Side-chain swaps in a nanobody against a DUF2283 domain-containing protein

The target was a bacterial DUF2283 domain-containing protein: MTIEYSKEADAIYVYFKEEFVAKSKEIEDGVVIDFDEKGQLIGIEVLDVSQRFSLSDIVNVNIENLPVEAVSK

The starting nanobody, numbered sequentially along its chain, was: EVQLQASGGGLVQAGGSLRLSCAASGRTFSIKNMAWFRQAPGKEREFVTAIDWIDGSTSYTDSVKGRFTISRDNAKNTVYLEMNSLKPEDTAVYYCATALFRHNLDNFKESEADYWGQGTQVTVSS

Folding the sequences together gives this model.
């Protein structure tokens, strides 16, 4: 999983997969979900990030309650 | 990281045509927009045209509408610029650029491009 930020776009992008985007859906203003050819999730783009969050709120990523077997696979 | 290779420039008579290509390599799955800019001698680099990599929508600066066409070949990770009815004022170095985030194509700014090609010279003689 890769998280990218752009000051110029005022956006973050979360990649779950590194695949070509075949379809996109804006589920609300400034939130776009990207899908592959099979309709599986690739990533999520969030626009207007500076108006939604402080950067200190999003630079710290915590993944809590990960199962041991999921991490080891 | 995306690398861009622009090609297809040259010398052409006014009224002539050229086809520019811009091939992308590297993390090409991340491309959202591709654009062409140009810089004439002694002038600032200006927007020419852009295409949305996903839905194929396009935008053109007014001075090239009806003469230039941007297109994409997603299988080859390549965009093209078909330039017809060329004028001496089209003389410039043409740069391809890419953005990894979604931008408004009608107001696509130079600062919004994440990676740039080296440019290709187009010279239109009168």
């Amino acid at each position: 999983m890769t998280i990218e930020y752009s000051k110029e776009a005022d956006a973050i992008y979360v990649y779950f997969k590194e695949e070509f985007v075949a379809k996109s859906k804006e589920i609300e203003d400034g939130v776009v979900i990207d899908f592959d050819e099979k309709g599986q999730l690739i990533g999520i783009e969030v626009l207007d990030v500076s108006q939604r969050f402080s950067l200190s709120d999003i630079v710290n990523v915590n993944i809590e309650n990960l199962p041991v077997e999921a991490v080891s696979k | 990281e995306v690398q861009l290779q622009a090609s297809g420039g040259g010398l052409v008579q006014a009224g002539g045509s050229l086809r520019l290509s811009c091939a992308a390599s590297g993390r090409t799955f991340s491309i959202k927009n591709m654009a062409w800019f140009r810089q004439a001698p002694g002038k600032e680099r200006e927007f020419v045209t852009a295409i949305d990599w996903i839905d194929g929508s396009t935008s053109y600066t007014d001075s090239v509408k009806g003469r230039f066409t941007i297109s994409r070949d997603n299988a080859k990770n390549t965009v093209y610029l078909e330039m017809n009815s060329l004028k001496p004022e089209d003389t410039a170095v043409y740069y391809c650029a890419t953005a990894l985030f979604r931008h408004n194509l009608d107001n696509f700014k130079e600062s919004e491009a994440d990676y740039w090609g080296q440019g290709t010279q187009v010279t239109v003689s009168s």

All structures and outcomes here were computed rather than measured, with each effect judged by comparing how predicted interfaces scored.

Mutant 1. Glu112→Lys reversed a charge in the nanobody's CDR3, where the glutamate had only grazed target Glu8. The swap was predicted to weaken binding, and the starting design remained the incumbent. The mutant could not be placed reliably on the target. A lysine near a glutamate might have been expected to form a salt bridge, so the contacts did not explain this result.

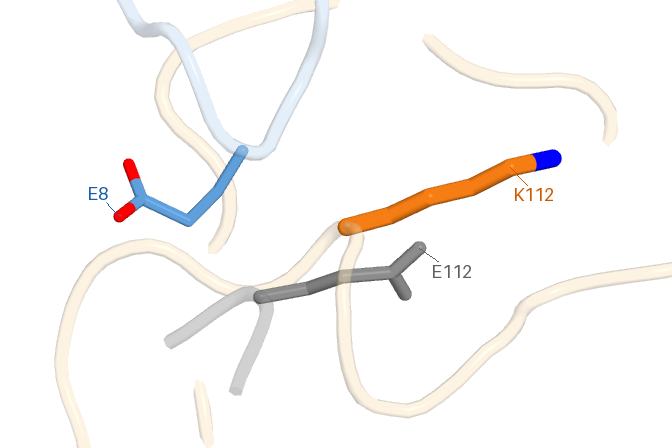
Glu112→Lys near target Glu8, with the old side chain in gray, the new one in orange and target residues in blue. The close-ups each come from a single predicted structure, whose polar contacts are dashed; the description keeps to bonds found in a majority of the models.

Mutant 2. Ser30→Ala removed a hydroxyl from a CDR1 residue that had lightly brushed target Tyr15. The mutant ranked higher and became the incumbent. Ala30 rested more fully against Tyr15, although the salt bridge between binder Arg27 and target Glu18 disappeared. A methyl group probably suited the aromatic neighbor better than a hydroxyl, which is costly to shield from water unless it finds a hydrogen-bond partner.

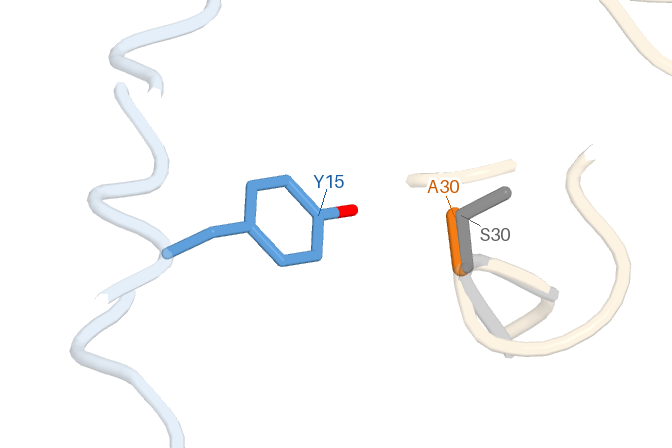
Ser30→Ala beside target Tyr15.

Mutant 3. Ala30→Gly + Asp55→Gly + Leu100→Gly + Ser111→Glu altered all three CDRs. Ala30 had lain against target Tyr15 and Leu100 had skimmed it, Ser111 had just reached target Glu8, and Asp55 had no consistent partner. Predicted affinity fell sharply, and the swaps were discarded. No dependable binding mode emerged. The glycines may have removed packing and loosened the loops, and the new glutamate may have repelled Glu8, but these effects could not be separated.

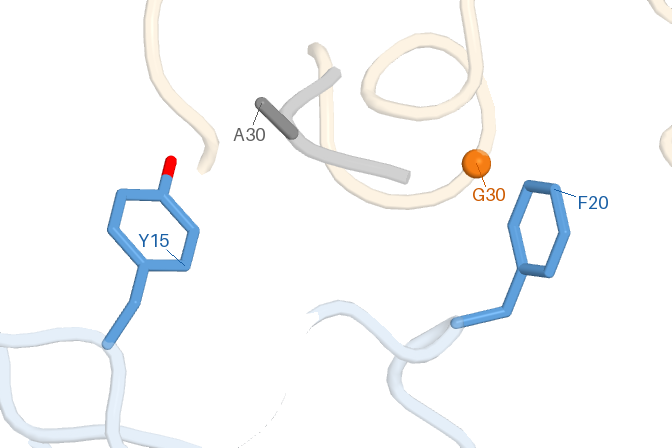
Ala30→Gly near target Tyr15 and Phe20, with the mutant laid onto the earlier design's pose.

Mutant 4. Ser111→Gly deleted a CDR3 side chain that had made marginal contact with target Glu8. The mutant ranked about level with the incumbent, which was kept. Gly111 touched Glu8 just as faintly, suggesting that the serine side chain contributed little in this design.

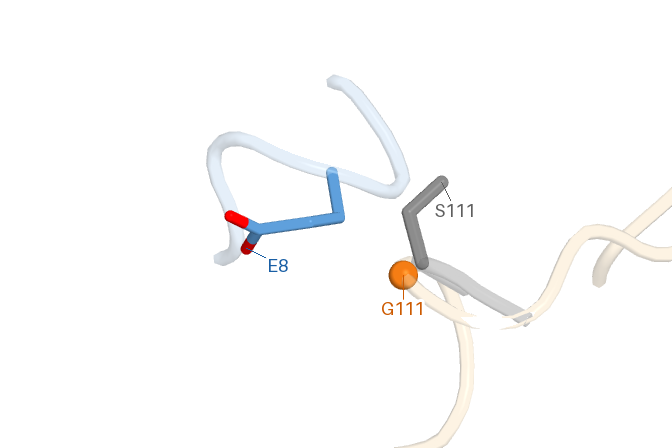
Ser111→Gly near target Glu8.

Mutant 5. Phe29→Lys replaced a CDR1 ring that had nestled against target Tyr15, Glu18, Glu19 and Phe20. This mutant was far inferior by the score and was dropped. Lys29 still met Glu19 and Phe20 and formed a salt bridge with Glu19, but it no longer reached Tyr15 or Glu18. Binder Arg27 regained its bridge to Glu18, while binder Thr28, Ala30 and Phe101 lost their packing with target Phe20, Tyr15 and Glu45, respectively. Despite its acidic residues, this patch apparently needed the broad surface of a ring more than a complementary charge.

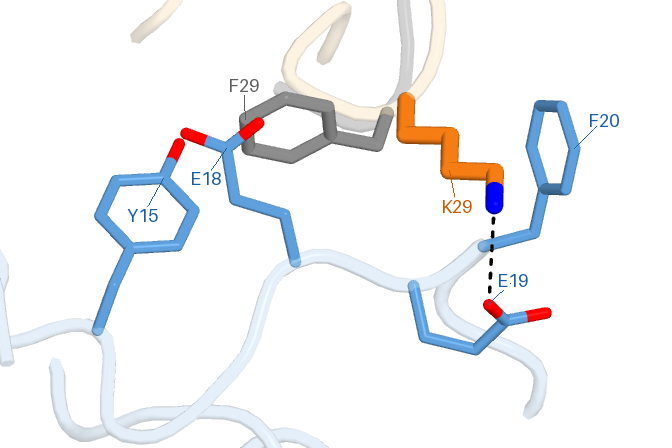
Phe29→Lys among target Tyr15, Glu18, Glu19 and Phe20.

Mutant 6. Arg27→Thr + Thr28→Ser + Phe29→Arg + Arg102→Ser changed CDR1 and CDR3 together. Arg27 had formed a salt bridge with target Glu4, Thr28 had leaned on target Phe20, and Phe29 had covered the patch around Tyr15. Arg102 had bridged to target Asp34 and Glu45, hydrogen-bonded to Ser24, lain against Val32 and made a backbone hydrogen bond with Glu45. The mutant was expected to be a much weaker binder, so the incumbent stayed. Its position on the target was uncertain. Serine is too short and lacks the charge to reproduce the network of Arg102, but the simultaneous loss of the Phe29 ring and the Arg27 bridge offered other plausible causes.

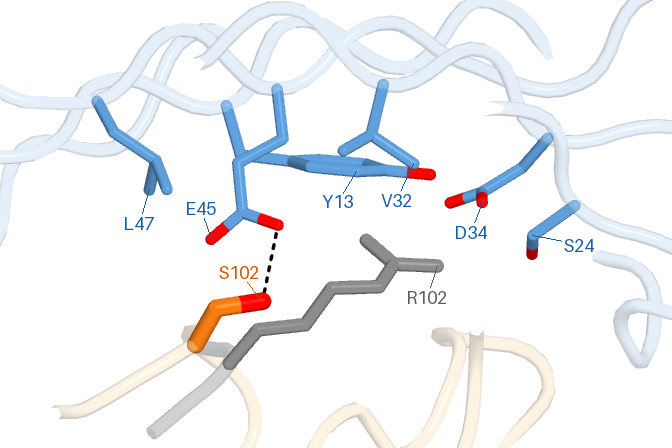
Arg102→Ser with target Tyr13, Ser24, Val32, Asp34, Glu45 and Leu47.

Mutant 7. Leu100→Tyr + Phe101→Leu + Arg102→Phe + His103→Gln rewrote a stretch of CDR3. Phe101 had been lodged among target Glu4, Tyr5, Ser6, Ala9, Ala11, Ile12, Tyr13 and Glu45, and Arg102 had held target Asp34 and Glu45. On their flanks, Leu100 had grazed target Tyr15 and His103 had rested on target Ala9. The mutant ranked far lower and was set aside. The prediction settled on no trustworthy complex. Leucine might have underfilled the site of the ring, and phenylalanine could not pair with the carboxylates, though no single swap could be blamed.

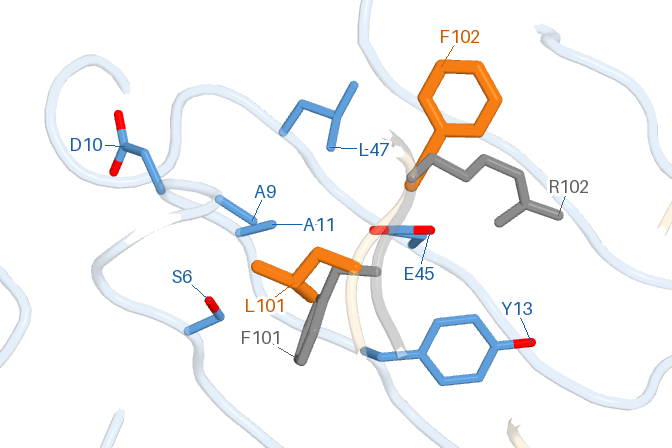
Phe101→Leu + Arg102→Phe near target Ser6, Ala9, Ala11, Tyr13 and Glu45, with the mutant laid onto the earlier design's pose.

Mutant 8. Thr28→Ile + Lys32→Phe + Ile54→Val + Ser111→Gln replaced residues that had contacted target Phe20, Tyr13, Val21 and, faintly, Glu8, in that order. The combination was predicted to weaken binding greatly and was not retained. No reliable arrangement was found from which to read new contacts. Lys32→Phe was a notable chemical change, exchanging a flexible, charged chain for a rigid ring, but this mutant did not isolate it.

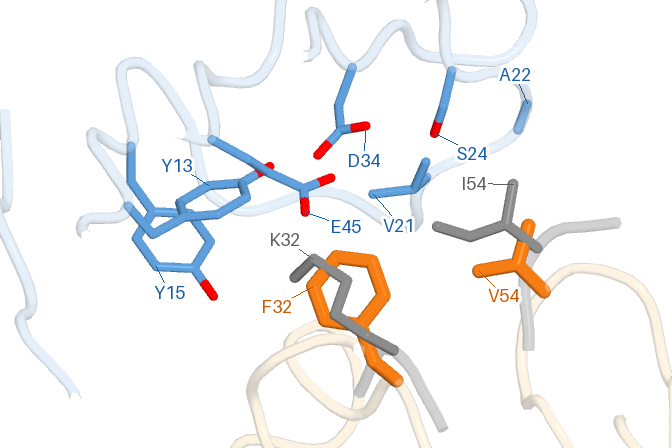
Lys32→Phe + Ile54→Val near target Tyr13, Tyr15, Val21, Asp34 and Glu45.

Mutant 9. Lys32→Ile changed only the CDR1 lysine, which had lain along target Tyr13 and, in the starting design, had also hydrogen-bonded to target Tyr15. Predicted affinity dropped steeply, leaving the incumbent in place. The mutant had no well-defined docking position. Lysine offers a slender hydrocarbon stem for packing and a charged tip for polar contacts, and the site probably favored that pairing. Neither isoleucine nor the phenylalanine of mutant 8 could supply it.

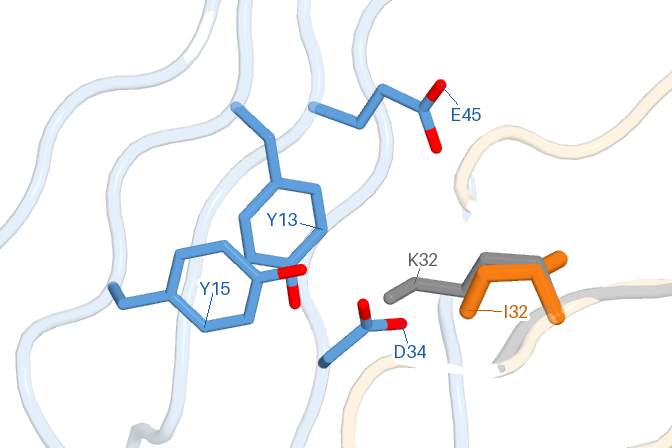
Lys32→Ile near target Tyr13, Tyr15, Asp34 and Glu45, with the mutant laid onto the earlier design's pose.

Mutant 10. Phe29→Tyr + Ala30→Ser + Ala99→Ser + His103→Phe added hydroxyls at three positions and exchanged one ring. Phe29 had contacted target Tyr15, Glu18, Glu19 and Phe20, Ala30 had met Tyr15, and His103 had met target Ala9, while Ala99 had no regular partner. The mutant was inferior by the score and was not carried forward. Tyr29 and Ser30 kept their predecessors' partners, but neither Ser99 nor Phe103 touched the target consistently. Losing the Ala9 contact and undoing the favorable swap of mutant 2 were both possible causes.

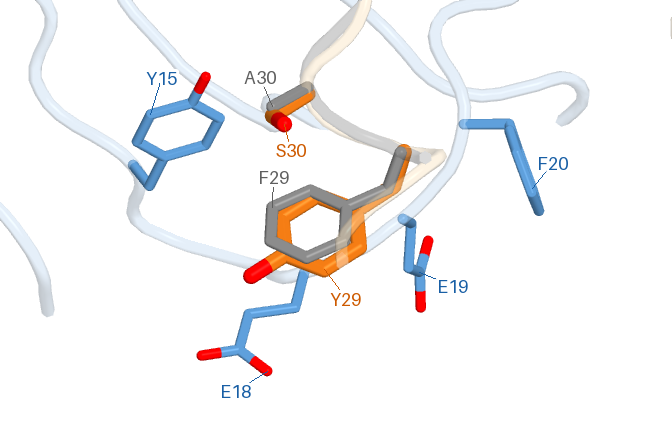
Phe29→Tyr + Ala30→Ser beside target Tyr15, Glu18, Glu19 and Phe20.

Mutant 11. Phe101→Tyr added a hydroxyl to the CDR3 ring that had sat against the target strands bearing Glu4 to Ser6 and Ala11 to Tyr13, as well as Ala9 and Glu45. The mutant was expected to be a far weaker binder and was rejected. It could not be docked with any certainty. So enclosed a site probably offered neither room nor a hydrogen-bond partner for the extra oxygen, which would explain why a normally conservative swap cost so much.

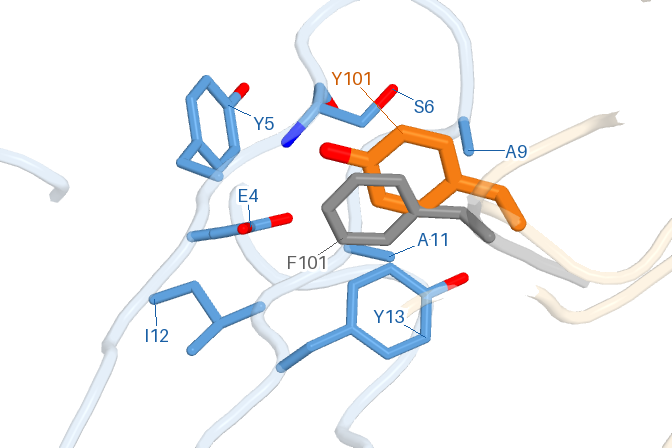
Phe101→Tyr among target Glu4, Tyr5, Ser6, Ala9, Ala11, Ile12 and Tyr13.

Mutant 12. Ser111→Val put a branched, nonpolar side chain where serine had only skimmed target Glu8. Predicted affinity was essentially unchanged, and so the incumbent stood. Val111 made the same glancing contact. With glycine, serine and valine ranking alike, the position appeared to be peripheral in this design.

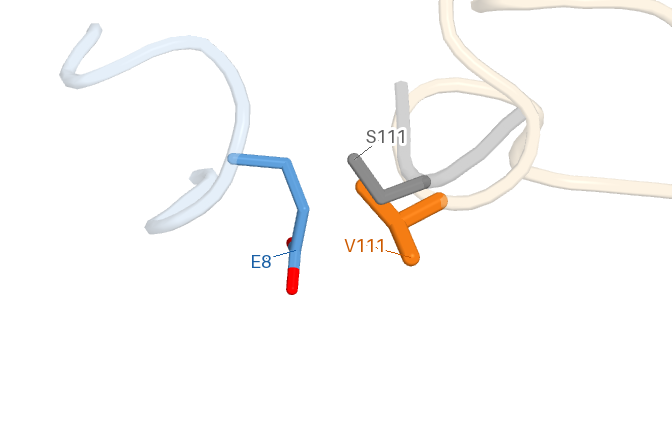
Ser111→Val near target Glu8.

Mutant 13. Ile54→Arg introduced a long, charged side chain into CDR2, where isoleucine had pressed against target Val21. The mutant ranked lower and was passed over. Arg54 still touched Val21 but gained no salt bridge, and binder Phe101 lost its contact with target Glu45. An unpaired charge beside a nonpolar residue may have been unfavorable, or the longer chain may have nudged the nanobody out of position.

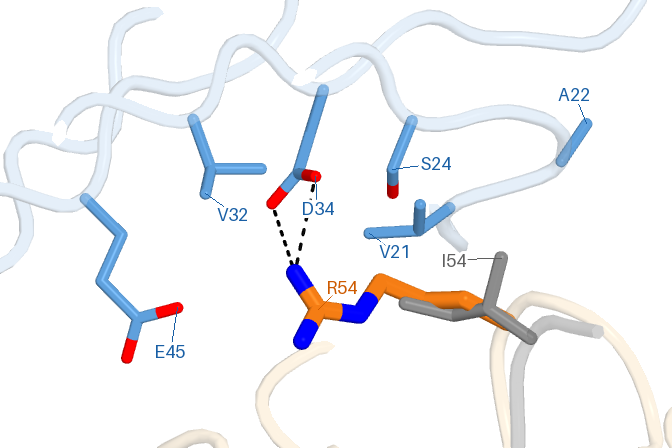
Ile54→Arg with target Val21, Ala22, Ser24, Val32, Asp34 and Glu45.

Mutant 14. Ala30→Ser + Asp55→Gly + His103→Phe + Glu112→Tyr again involved all three CDRs. Ala30 had rested on target Tyr15 and His103 on target Ala9, whereas Asp55 and Glu112 had no stable contact in this comparison. The mutant was markedly inferior by the score, and the incumbent was retained. Phe103 lay against target Glu8 and Ala9, Tyr112 met Glu8, and binder Ser111 gained a hydrogen bond to Glu8, while Gly55 stayed out of contact. Ser30, however, only brushed Tyr15. Binder Arg27 traded target Glu4 for Glu18, Thr28 lost target Phe20, and Phe101 lost target Glu45. The gains around Glu8 seemed to be outweighed by a poorer fit elsewhere, though the responsible swap was unclear.

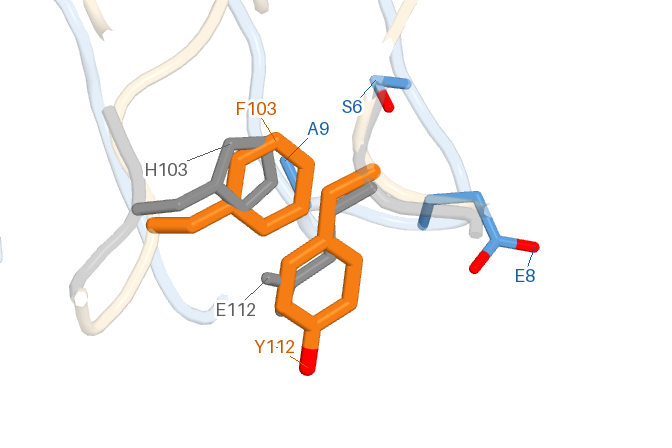
His103→Phe + Glu112→Tyr near target Ser6, Glu8 and Ala9.

Mutant 15. Leu100→Phe enlarged a CDR3 residue that had made only slight contact with target Tyr15. The swap was predicted to weaken binding severely and was abandoned. No credible placement resulted, and the leucine's faint contact did not account for so large an effect. Leu100 may have helped shape the loop that presents Phe101 and Arg102, an idea consistent with the poor ranking of the mutants carrying glycine or tyrosine there.

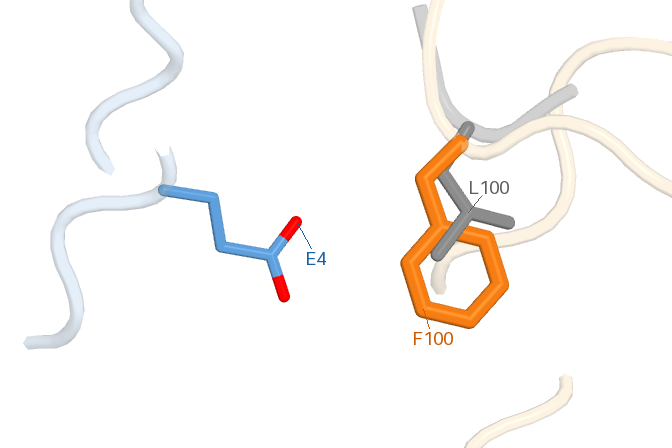
Leu100→Phe with target Glu4.

Mutant 16. Phe29→Tyr, this time alone, added a hydroxyl to the ring that had contacted target Tyr15, Glu18, Glu19 and Phe20. Predicted affinity rose, and the mutant became the incumbent. Tyr29 kept the same partners with no new hydrogen bond, so the contacts did not reveal the source of the gain. Tyrosine may have preserved the aromatic packing while better suiting a polar, acidic rim. The result also suggested that the decline in mutant 10 arose from the accompanying swaps or from their combination.

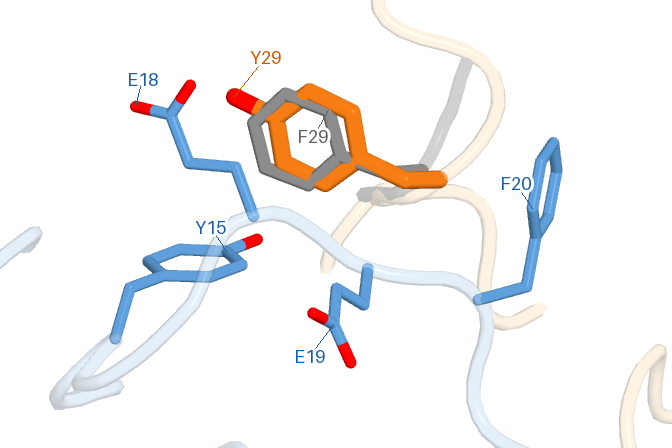
Phe29→Tyr among target Tyr15, Glu18, Glu19 and Phe20.

Mutant 17. Ile54→Gly + His103→Tyr + Glu112→Tyr + Ala113→Val changed CDR2 and CDR3. Ile54 had lain against target Val21, His103 had touched target Ala9, Glu112 had grazed target Glu8, and Ala113 had no lasting contact. The mutant was superior by the score and replaced the incumbent. Tyr103 sat against Glu8 and Ala9 and hydrogen-bonded to the Ala9 backbone, a bond that Phe103 had not made. Tyr112 met Glu8, and binder Ser111 hydrogen-bonded to it, as in mutant 14, while Val113 stayed clear of the target. Gly54 skimmed target Val21 through Ser24. Binder Asn74, in the framework, now contacted target Phe20 and hydrogen-bonded to the Val21 backbone, while binder Thr28 and Tyr29 let go of Phe20. Removing the isoleucine may have let that target loop approach the framework, and Tyr103 may have secured the loop carrying Ala9, but the credit belonged to the swaps as a set.

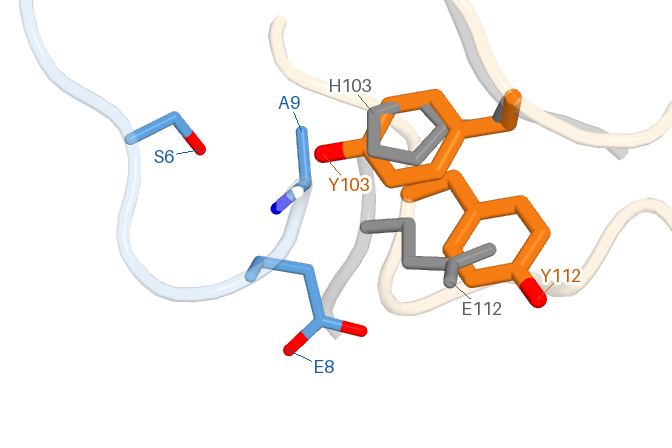
His103→Tyr + Glu112→Tyr near target Ser6, Glu8 and Ala9.

Mutant 17 was the best design overall, ranking far above the start with a confidently predicted interface. It carried Phe29→Tyr + Ser30→Ala + Ile54→Gly + His103→Tyr + Glu112→Tyr + Ala113→Val, and its sequence was: EVQLQASGGGLVQAGGSLRLSCAASGRTYAIKNMAWFRQAPGKEREFVTAIDWGDGSTSYTDSVKGRFTISRDNAKNTVYLEMNSLKPEDTAVYYCATALFRYNLDNFKESYVDYWGQGTQVTVSS

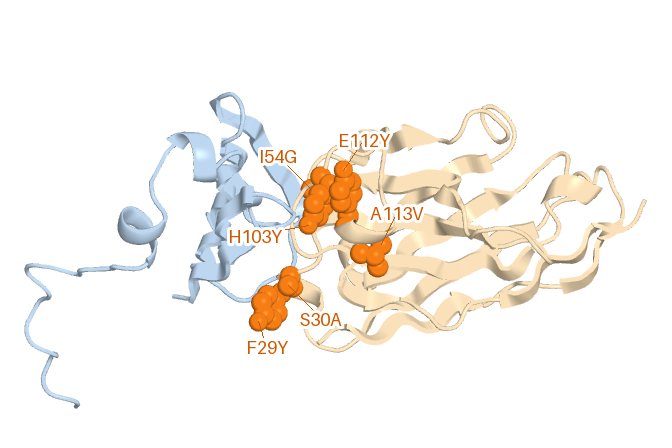
The whole final complex, with the target in pale blue, the binder in pale orange and the side chains that differ from the start as orange spheres.

For this target, the predictions favored a CDR3 core with phenylalanine at binder position 101, set against the target strands around Tyr5 and Tyr13, and leucine beside it at 100. Arginine at 102 paired with target Asp34 and Glu45, although it was never swapped alone. Around target Tyr13 and Tyr15, they favored lysine at binder position 32, a small nonpolar alanine at 30 and an aromatic ring, preferably tyrosine, at 29. Binder Arg27 supplied a salt bridge to target Glu4.

At the edges, the predictions favored, as a group, tyrosines at binder positions 103 and 112 against the target's Glu8–Ala9 loop and glycine at 54, with framework Asn74 meeting target Phe20 and Val21. Binder position 111 tolerated small side chains, though its serine ultimately hydrogen-bonded to Glu8. The predictions argued against a hydroxyl on the ring at 101, a bulkier residue at 100 and a purely hydrophobic one at 32. They also discouraged adding positive charge simply because the target was acidic, since lysine at 29 or 112 and arginine at 54 each lowered predicted affinity.